The target was a winged helix-turn-helix domain-containing protein from Vibrionaceae.

Target sequence: MAWVNYKINSWLLITKENCLFKAGVSYVLEPRITKLLAFLAQHQGIVYNRDELIENVWDGAIVSDQVVTQSIFELRKILKKNGRRVLDHYNP

Starting nanobody, numbered sequentially along the chain: QVQLVESGGGPVEAGGSLRLSCAASGRTSSIKLMAWFRQAPGKEREFLSVLVWEDGLSSIADSVKGRFTMSRDPAKITVYLQMNGLKPEDTAVYYCAARARFRIDGPITESDFDDWGQGTQVTVSS

The two are predicted to dock like this:
């Protein structure tokens, strides 16, 4: 399986290593967070609801609302101001 | 072991541009990341940019965002640092570095890199 890395503004997500290089710092991400960020980065400008995120990031698995909410929260912490536009496309 | 040789430094007037090169040789198949750092007199080495060798994607430090760009030529096993809008504050020795693994946790510093070039001097006059 070929891994795809993503450039997000001036940041670099190394998908296979679960690392985000941001402003001279490398953040080690939980694998699900990496997948969520990669999905949102690939589909910028598209608004997704909770069920759409579950289908694409959790592969349709049965997960609690809190799992999805917590994942978005963790991304917001990592991305701060500069990554806000990527996260604005999630609508619970 | 990877050998790295920087070139392209020199004097330049404020507002000018330079392109630095760093040619890699030796065990180049081990290279996962390439980076540029700089060191001004009396200061610690400052991280500028990191590039993933396999796809050429890069990340740049906020201090030089919009002015500096990192790229590569895989045929020449060479990375570049394009520097535009140069300021006297950019005067430093610029270093190329290589790392054989992707993962870094926390701030990206000189201790994260395995192999280093000798550096090339950039001097920006006002």
């Amino acid at each position: 399986m070929a891994w795809v890395n993503y450039k997000i503004n001036s940041w670099l997500l190394i998908t296979k290593e679960n690392c985000l290089f941001k402003a001279g710092v490398s953040y080690v991400l939980e694998p699900r967070i990496t997948k969520l960020l990669a999905f949102l980065a690939q589909h910028q400008g598209i608004v997704y609801n909770r069920d759409e995120l579950i289908e694409n990031v959790w592969d349709g698995a049965i997960v609690s609302d809190q799992v999805v909410t917590q994942s978005i929260f963790e991304l917001r912490k990592i991305l701060k101001k500069n990554g806000r536009r990527v996260l604005d496309h999630y609508n619970p | 072991q990877v050998q790295l040789v920087e070139s392209g430094g020199g004097p330049v007037e404020a507002g000018g541009s330079l392109r630095l090169s760093c040619a890699a040789s030796g065990r180049t198949s081990s290279i996962k990341l390439m980076a540029w750092f700089r060191q001004a007199p009396g200061k610690e080495r400052e991280f500028l940019s990191v590039l993933v060798w396999e796809d050429g994607l890069s990340s740049i430090a906020d201090s030089v965002k919009g002015r500096f760009t990192m790229s590569r030529d895989p045929a020449k096993i060479t990375v570049y640092l394009q520097m535009n809008g140069l300021k006297p504050e950019d005067t430093a020795v610029y270093y190329c570095a290589a790392r054989a693994r992707f993962r870094i946790d926390g701030p990206i510093t000189e201790s994260d890199f395995d192999d280093w070039g000798q550096g090339t001097q950039v001097t920006v006059s006002s």

All structures and binding outcomes here came from computational prediction, and none was measured experimentally.

## Variant 1

D105→W/P107→D, in the binder's CDR3, left predicted binding essentially unchanged. W105 lay against target V28 as the aspartate had, and position 107 still only grazed target G24 and V25. Neither position seemed demanding about its side chain, and the starting design remained the parent.

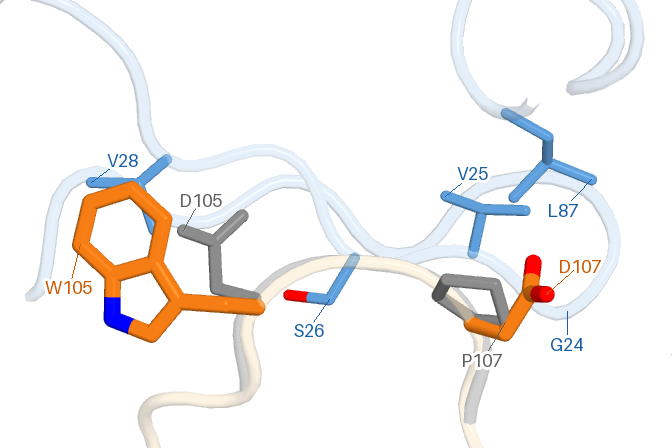
D105→W/P107→D near target G24, V25, S26 and V28, with the old binder laid onto the new pose, old side chains gray, new ones orange and target residues blue. In every panel, a dashed line is a polar contact in that particular model; the text goes by what most predictions agree on, which may be fewer bonds.

## Variant 2

D55→L/S58→L, in CDR2, was predicted to diminish binding sharply. In the parent, D55 hydrogen-bonded to target N5, and the S58 backbone to target K7. The variant had no reliable bound pose, and the two leucines' effects could not be separated.

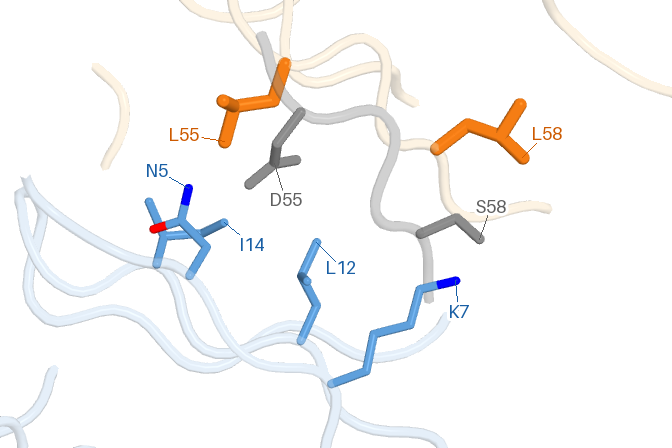
D55→L/S58→L with target N5, K7, L12 and I14.

## Variant 3

With G106→N in CDR3, predicted affinity was far lower. The glycine had formed a backbone-to-backbone hydrogen bond with S26, on a target strand, and no dependable pose remained. Asparagine has the same backbone groups, so its bulk or conformational preferences were the likelier problem.

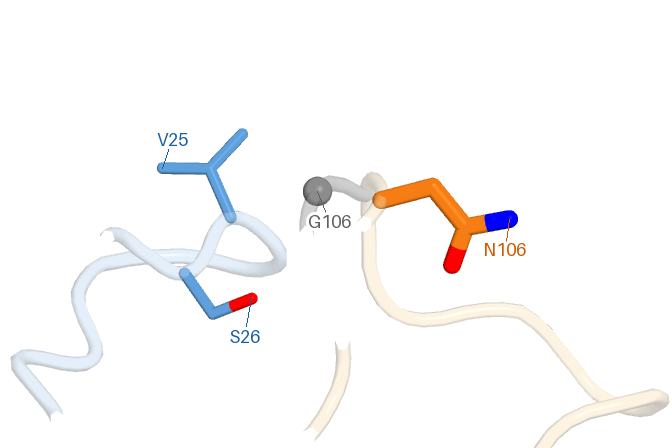
G106→N beside target V25 and S26.

## Variant 4

L33→V, in CDR1, was predicted to destabilize the complex severely. The leucine had rested against target F21, whereas the variant found no convincing placement. Valine is also hydrophobic, but may have been too short to reach the ring.

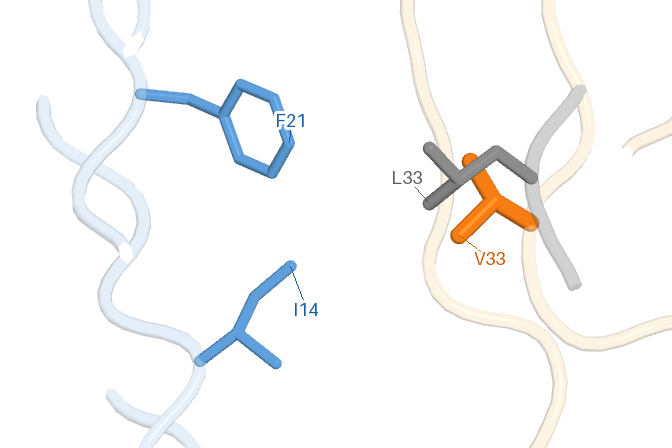
L33→V near target I14 and F21.

## Variant 5

L33→K greatly reduced predicted binding. The leucine's contact with target F21 again gave way to an uncertain pose. Lysine has the length that valine lacks but brings a charge, suggesting that this site needed both reach and nonpolar character.

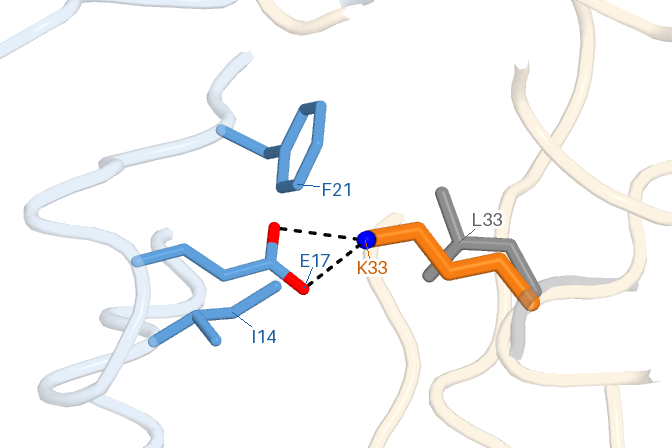
L33→K with target I14, E17 and F21.

## Variant 6

Predicted affinity was much lower with S59→K in CDR2. The serine had hydrogen-bonded to the backbone of target S10, in a loop, and the variant could not be placed with confidence. A long, charged side chain may not have fitted where a small one sat close to the target.

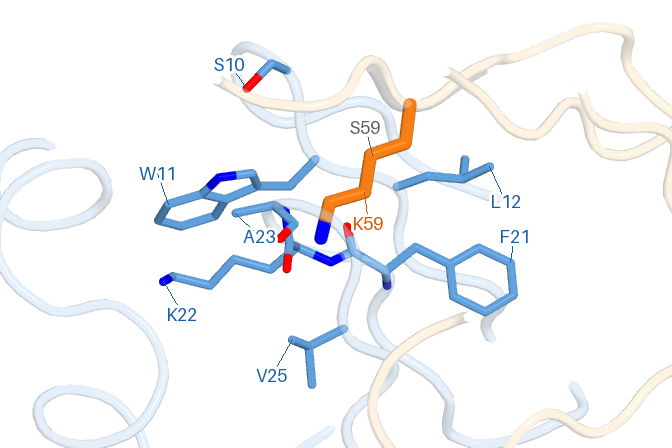
S59→K laid onto the earlier design's pose, near target S10, L12 and F21.

## Variant 7

F102→V/D105→R, in CDR3, was predicted to boost binding. F102 had contacted target I14, K16 and E17. The smaller valine kept I14 and E17, gave up K16 and reached C19 and F21, while R105 stayed against target V28. Binder R103 traded its contact with target C19 for packing and a salt bridge with E17, and binder V52 lost target L12.

Valine may have let the loop settle closer to the hydrophobic strand residues, though neither change was tested alone. This variant became the parent.

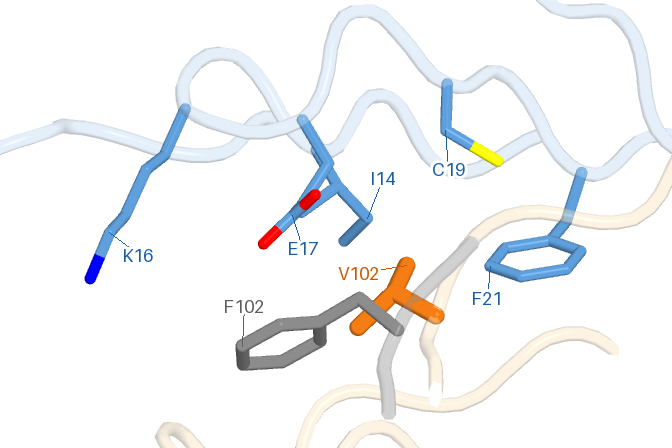
F102→V among target I14, K16, E17, C19 and F21.

## Variant 8

G106→R was predicted to weaken the complex greatly. No trustworthy pose replaced the one in which glycine paired with the backbone of target S26. Like asparagine, arginine may have prevented that close approach.

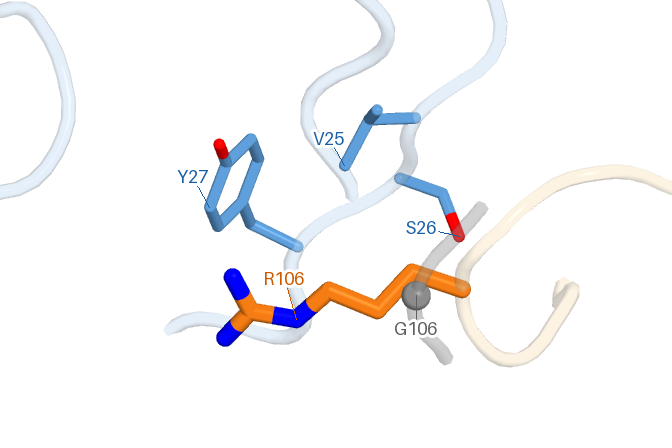
G106→R beside target V25, S26 and Y27.

## Variant 9

With S58→M/I108→W, spanning CDR2 and CDR3, predicted binding was strongly reduced. M58 kept the backbone hydrogen bond to target K7. W108 retained the isoleucine's packing on target F21, G24 and V25 and its backbone bond to G24, and added packing and a hydrogen bond with S26. Binder F47 and S59 both reached target A23, and S59 also met L12.

However, binder L33 and V102 lost target F21, and R103 no longer packed against E17. The bulky indole may have shifted the binder off F21 at a cost the new contacts could not repay, although methionine could also have contributed.

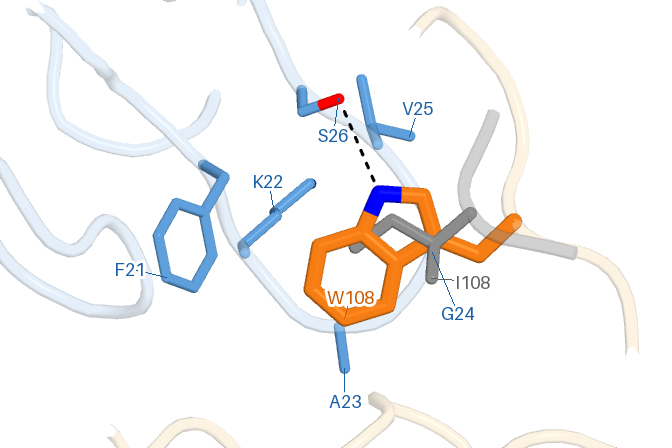
I108→W against target F21, G24, V25 and S26.

## Variant 10

V52→W/I104→S, in CDR2 and CDR3, gave far lower predicted affinity. V52 had touched target I14, while I104 packed against target S26 and hydrogen-bonded to it through the backbone. No reliable pose emerged. Crowding by tryptophan, lost packing with serine, or both could have been responsible.

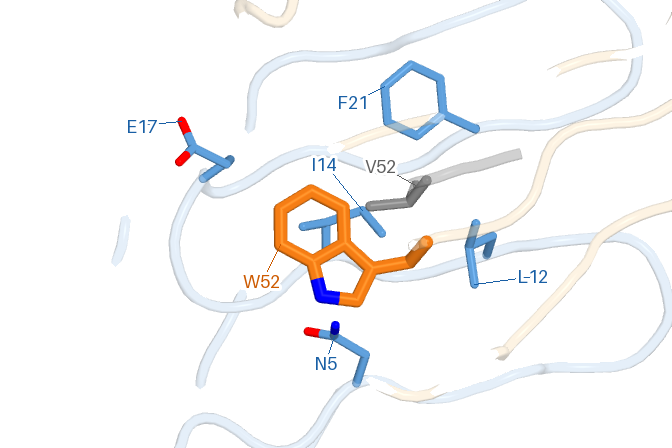
V52→W near target L12, I14 and F21.

## Variant 11

G106→W was predicted to destabilize the complex heavily. The glycine's backbone pairing with target S26 was replaced by no clear binding mode, consistent with there being little room for a side chain.

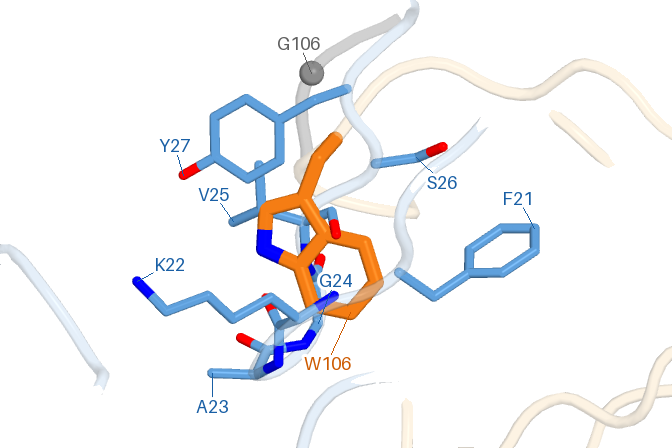
G106→W laid onto the earlier design's pose, near target G24, V25, S26 and Y27.

## Variant 12

Predicted binding was about the same with E54→V in CDR2. The glutamate had formed a salt bridge with target K16 in the starting design but only brushed it in this parent, and valine made no lasting contact. There was apparently little to lose, and the parent was kept.

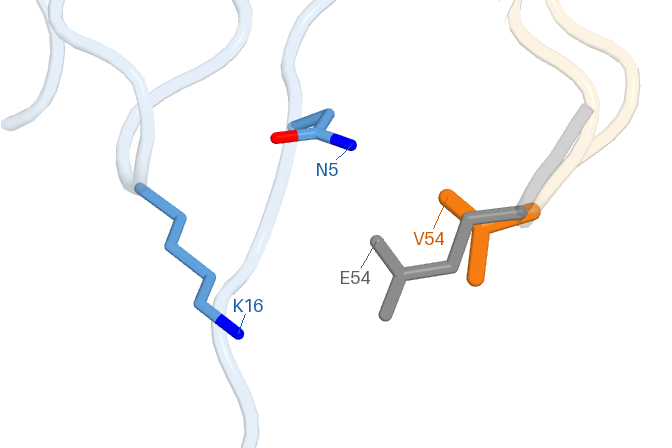
E54→V with target N5 and K16.

## Variant 13

I104→R/G106→Y, in CDR3, was predicted to diminish binding drastically. Both original residues had hydrogen-bonded to target S26 through their backbones, and the variant lacked a credible pose. Given the earlier changes at 106, losing glycine could have been enough, so little could be inferred about R104.

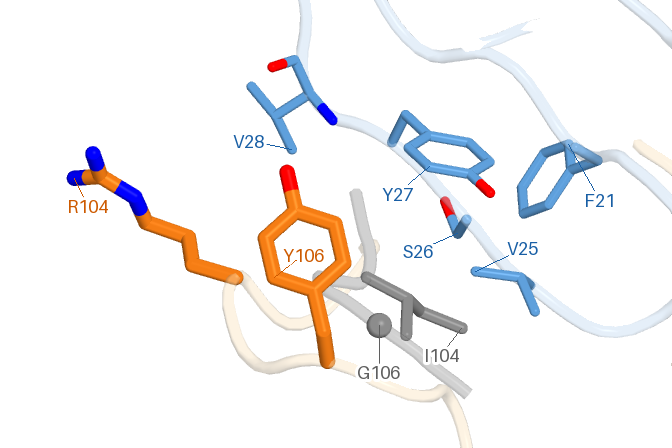
I104→R/G106→Y laid onto the earlier design's pose, along target V25, S26, Y27 and V28.

## Variant 14

For V52→A/I108→T, in CDR2 and CDR3, predicted affinity was much lower. V52 had contacted target I14, and I108 had covered target F21, G24 and V25. Both changes trimmed hydrophobic surface, which plausibly explained why no firm pose was found, but their shares were unknown.

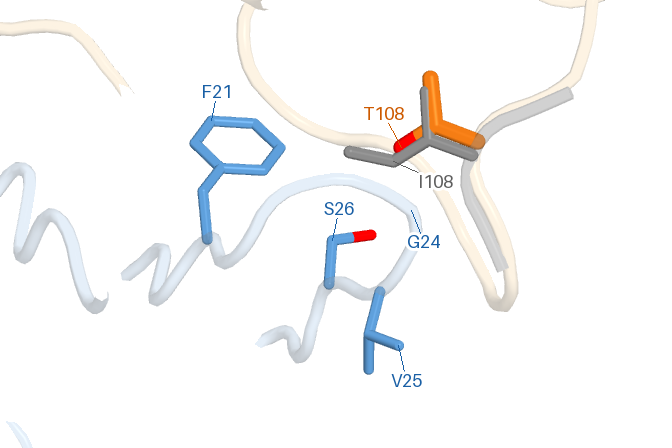
I108→T beside target F21, G24, V25 and S26.

## Variant 15

S58→T/R103→Q, in CDR2 and CDR3, improved predicted binding. T58 kept the backbone hydrogen bond to target K7 and added a side-chain bond to it. Q103 preserved the arginine's hydrogen bond to the backbone of target E17 and its contact with V28, but lost the salt bridge and packing with E17.

The salt bridge was therefore dispensable in this combination. Threonine favors extended backbones and may have steadied the pairing with the K7 strand, but the gain could not be assigned to either change. Both were carried into the new parent.

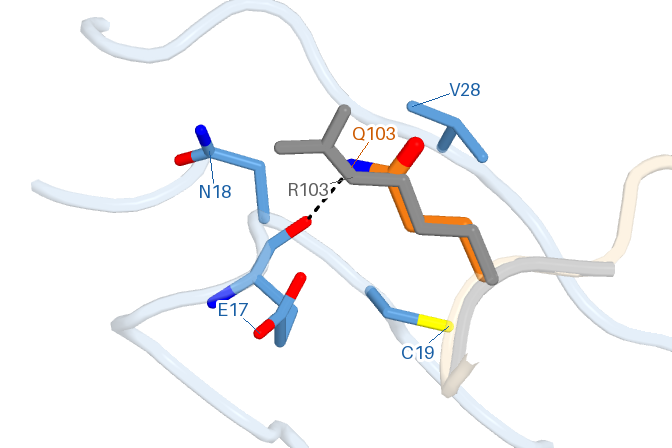
R103→Q with target E17, C19 and V28.

## Variant 16

D55→Y, in CDR2, was predicted to stabilize the complex. The aspartate's hydrogen bond to target N5 gave way to tyrosine packing against N5 and I14. Nearby, binder V52 reached target F21, L57 packed against N5, and E54 regained its salt bridge with K16.

The ring probably extended the nonpolar interface and helped seat CDR2. The result also suggested that losing the N5 hydrogen bond did not by itself explain variant 2. This design became the parent.

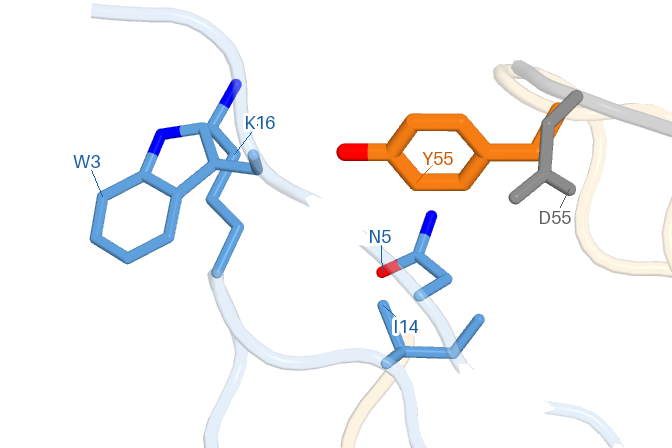
D55→Y among target W3, N5, I14 and K16.

## Variant 17

Predicted binding was greatly reduced by S59→Y/I108→N, in CDR2 and CDR3. In this parent both original residues lay against target F21, and I108 also contacted G24, V25 and S26. The variant had no dependable pose. Tyrosine may have crowded the patch, or asparagine may have been too polar for it.

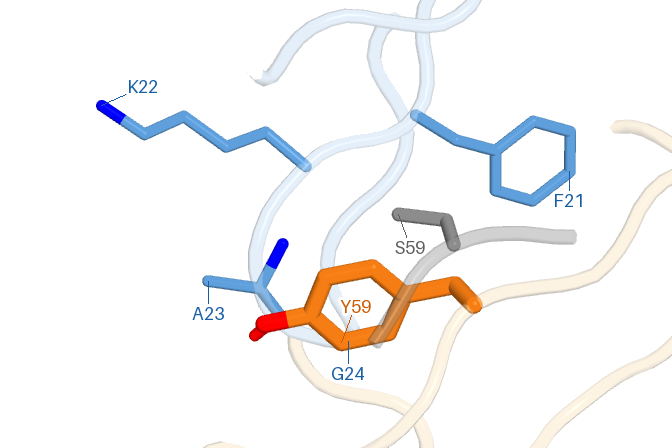
S59→Y near target F21, K22, A23 and G24.

## Variant 18

G106→H gave far lower predicted affinity. As with every other replacement of this glycine, the pose that paired it with target S26 was no longer confidently predicted, pointing to a need for glycine's small size or flexibility.

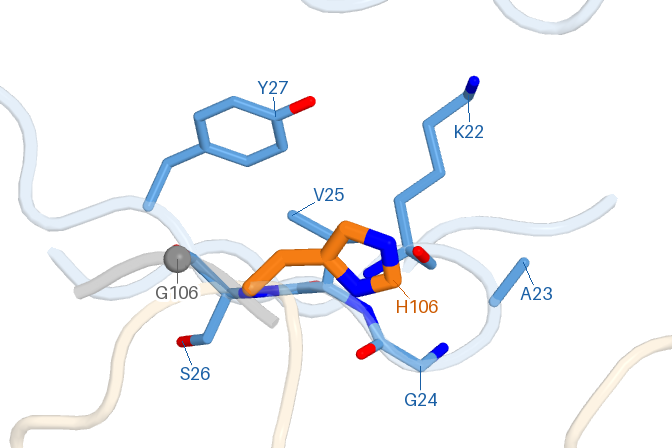
G106→H laid onto the earlier design's pose, near target G24, V25, S26 and Y27.

## The resulting design

The best design was variant 16, carrying D55→Y/S58→T/F102→V/R103→Q/D105→R. Its predicted binding was much stronger than that of the starting nanobody, although the modelled interface was only moderately confident.

Final sequence: QVQLVESGGGPVEAGGSLRLSCAASGRTSSIKLMAWFRQAPGKEREFLSVLVWEYGLTSIADSVKGRFTMSRDPAKITVYLQMNGLKPEDTAVYYCAARARVQIRGPITESDFDDWGQGTQVTVSS

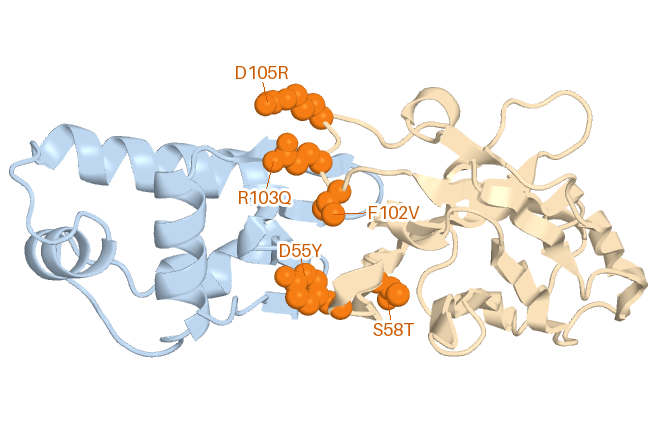
The whole final complex, with the target pale blue, the binder pale orange and side chains that differ from the start as orange spheres.

## What the target wants

The predictions favored nonpolar cover over target F21 and I14. Binder L33, V50, V52, S59, V102 and I108 surrounded F21, while V52 and Y55 met I14. Leucine at 33 and tyrosine at 55 were supported by single changes, whereas the evidence for V52, V102 and I108 came only from pairs.

They also favored close backbone contact with the target: binder I104 and G106 with S26, I108 with G24, and T58 with K7. Position 106 appeared to need glycine, and 59 a small side chain. Threonine at 58 and glutamine at 103 did well together, each offering a hydrogen bond. Positions 54, 105 and 107 looked more tolerant, and the salt bridges to target K16 and E17 did not appear essential.

The changes to avoid, by these predictions, were replacing G106, shortening or charging L33, and enlarging S59. Variants that made V52 or I108 bulkier, smaller or more polar also fared poorly, even when they gained contacts elsewhere.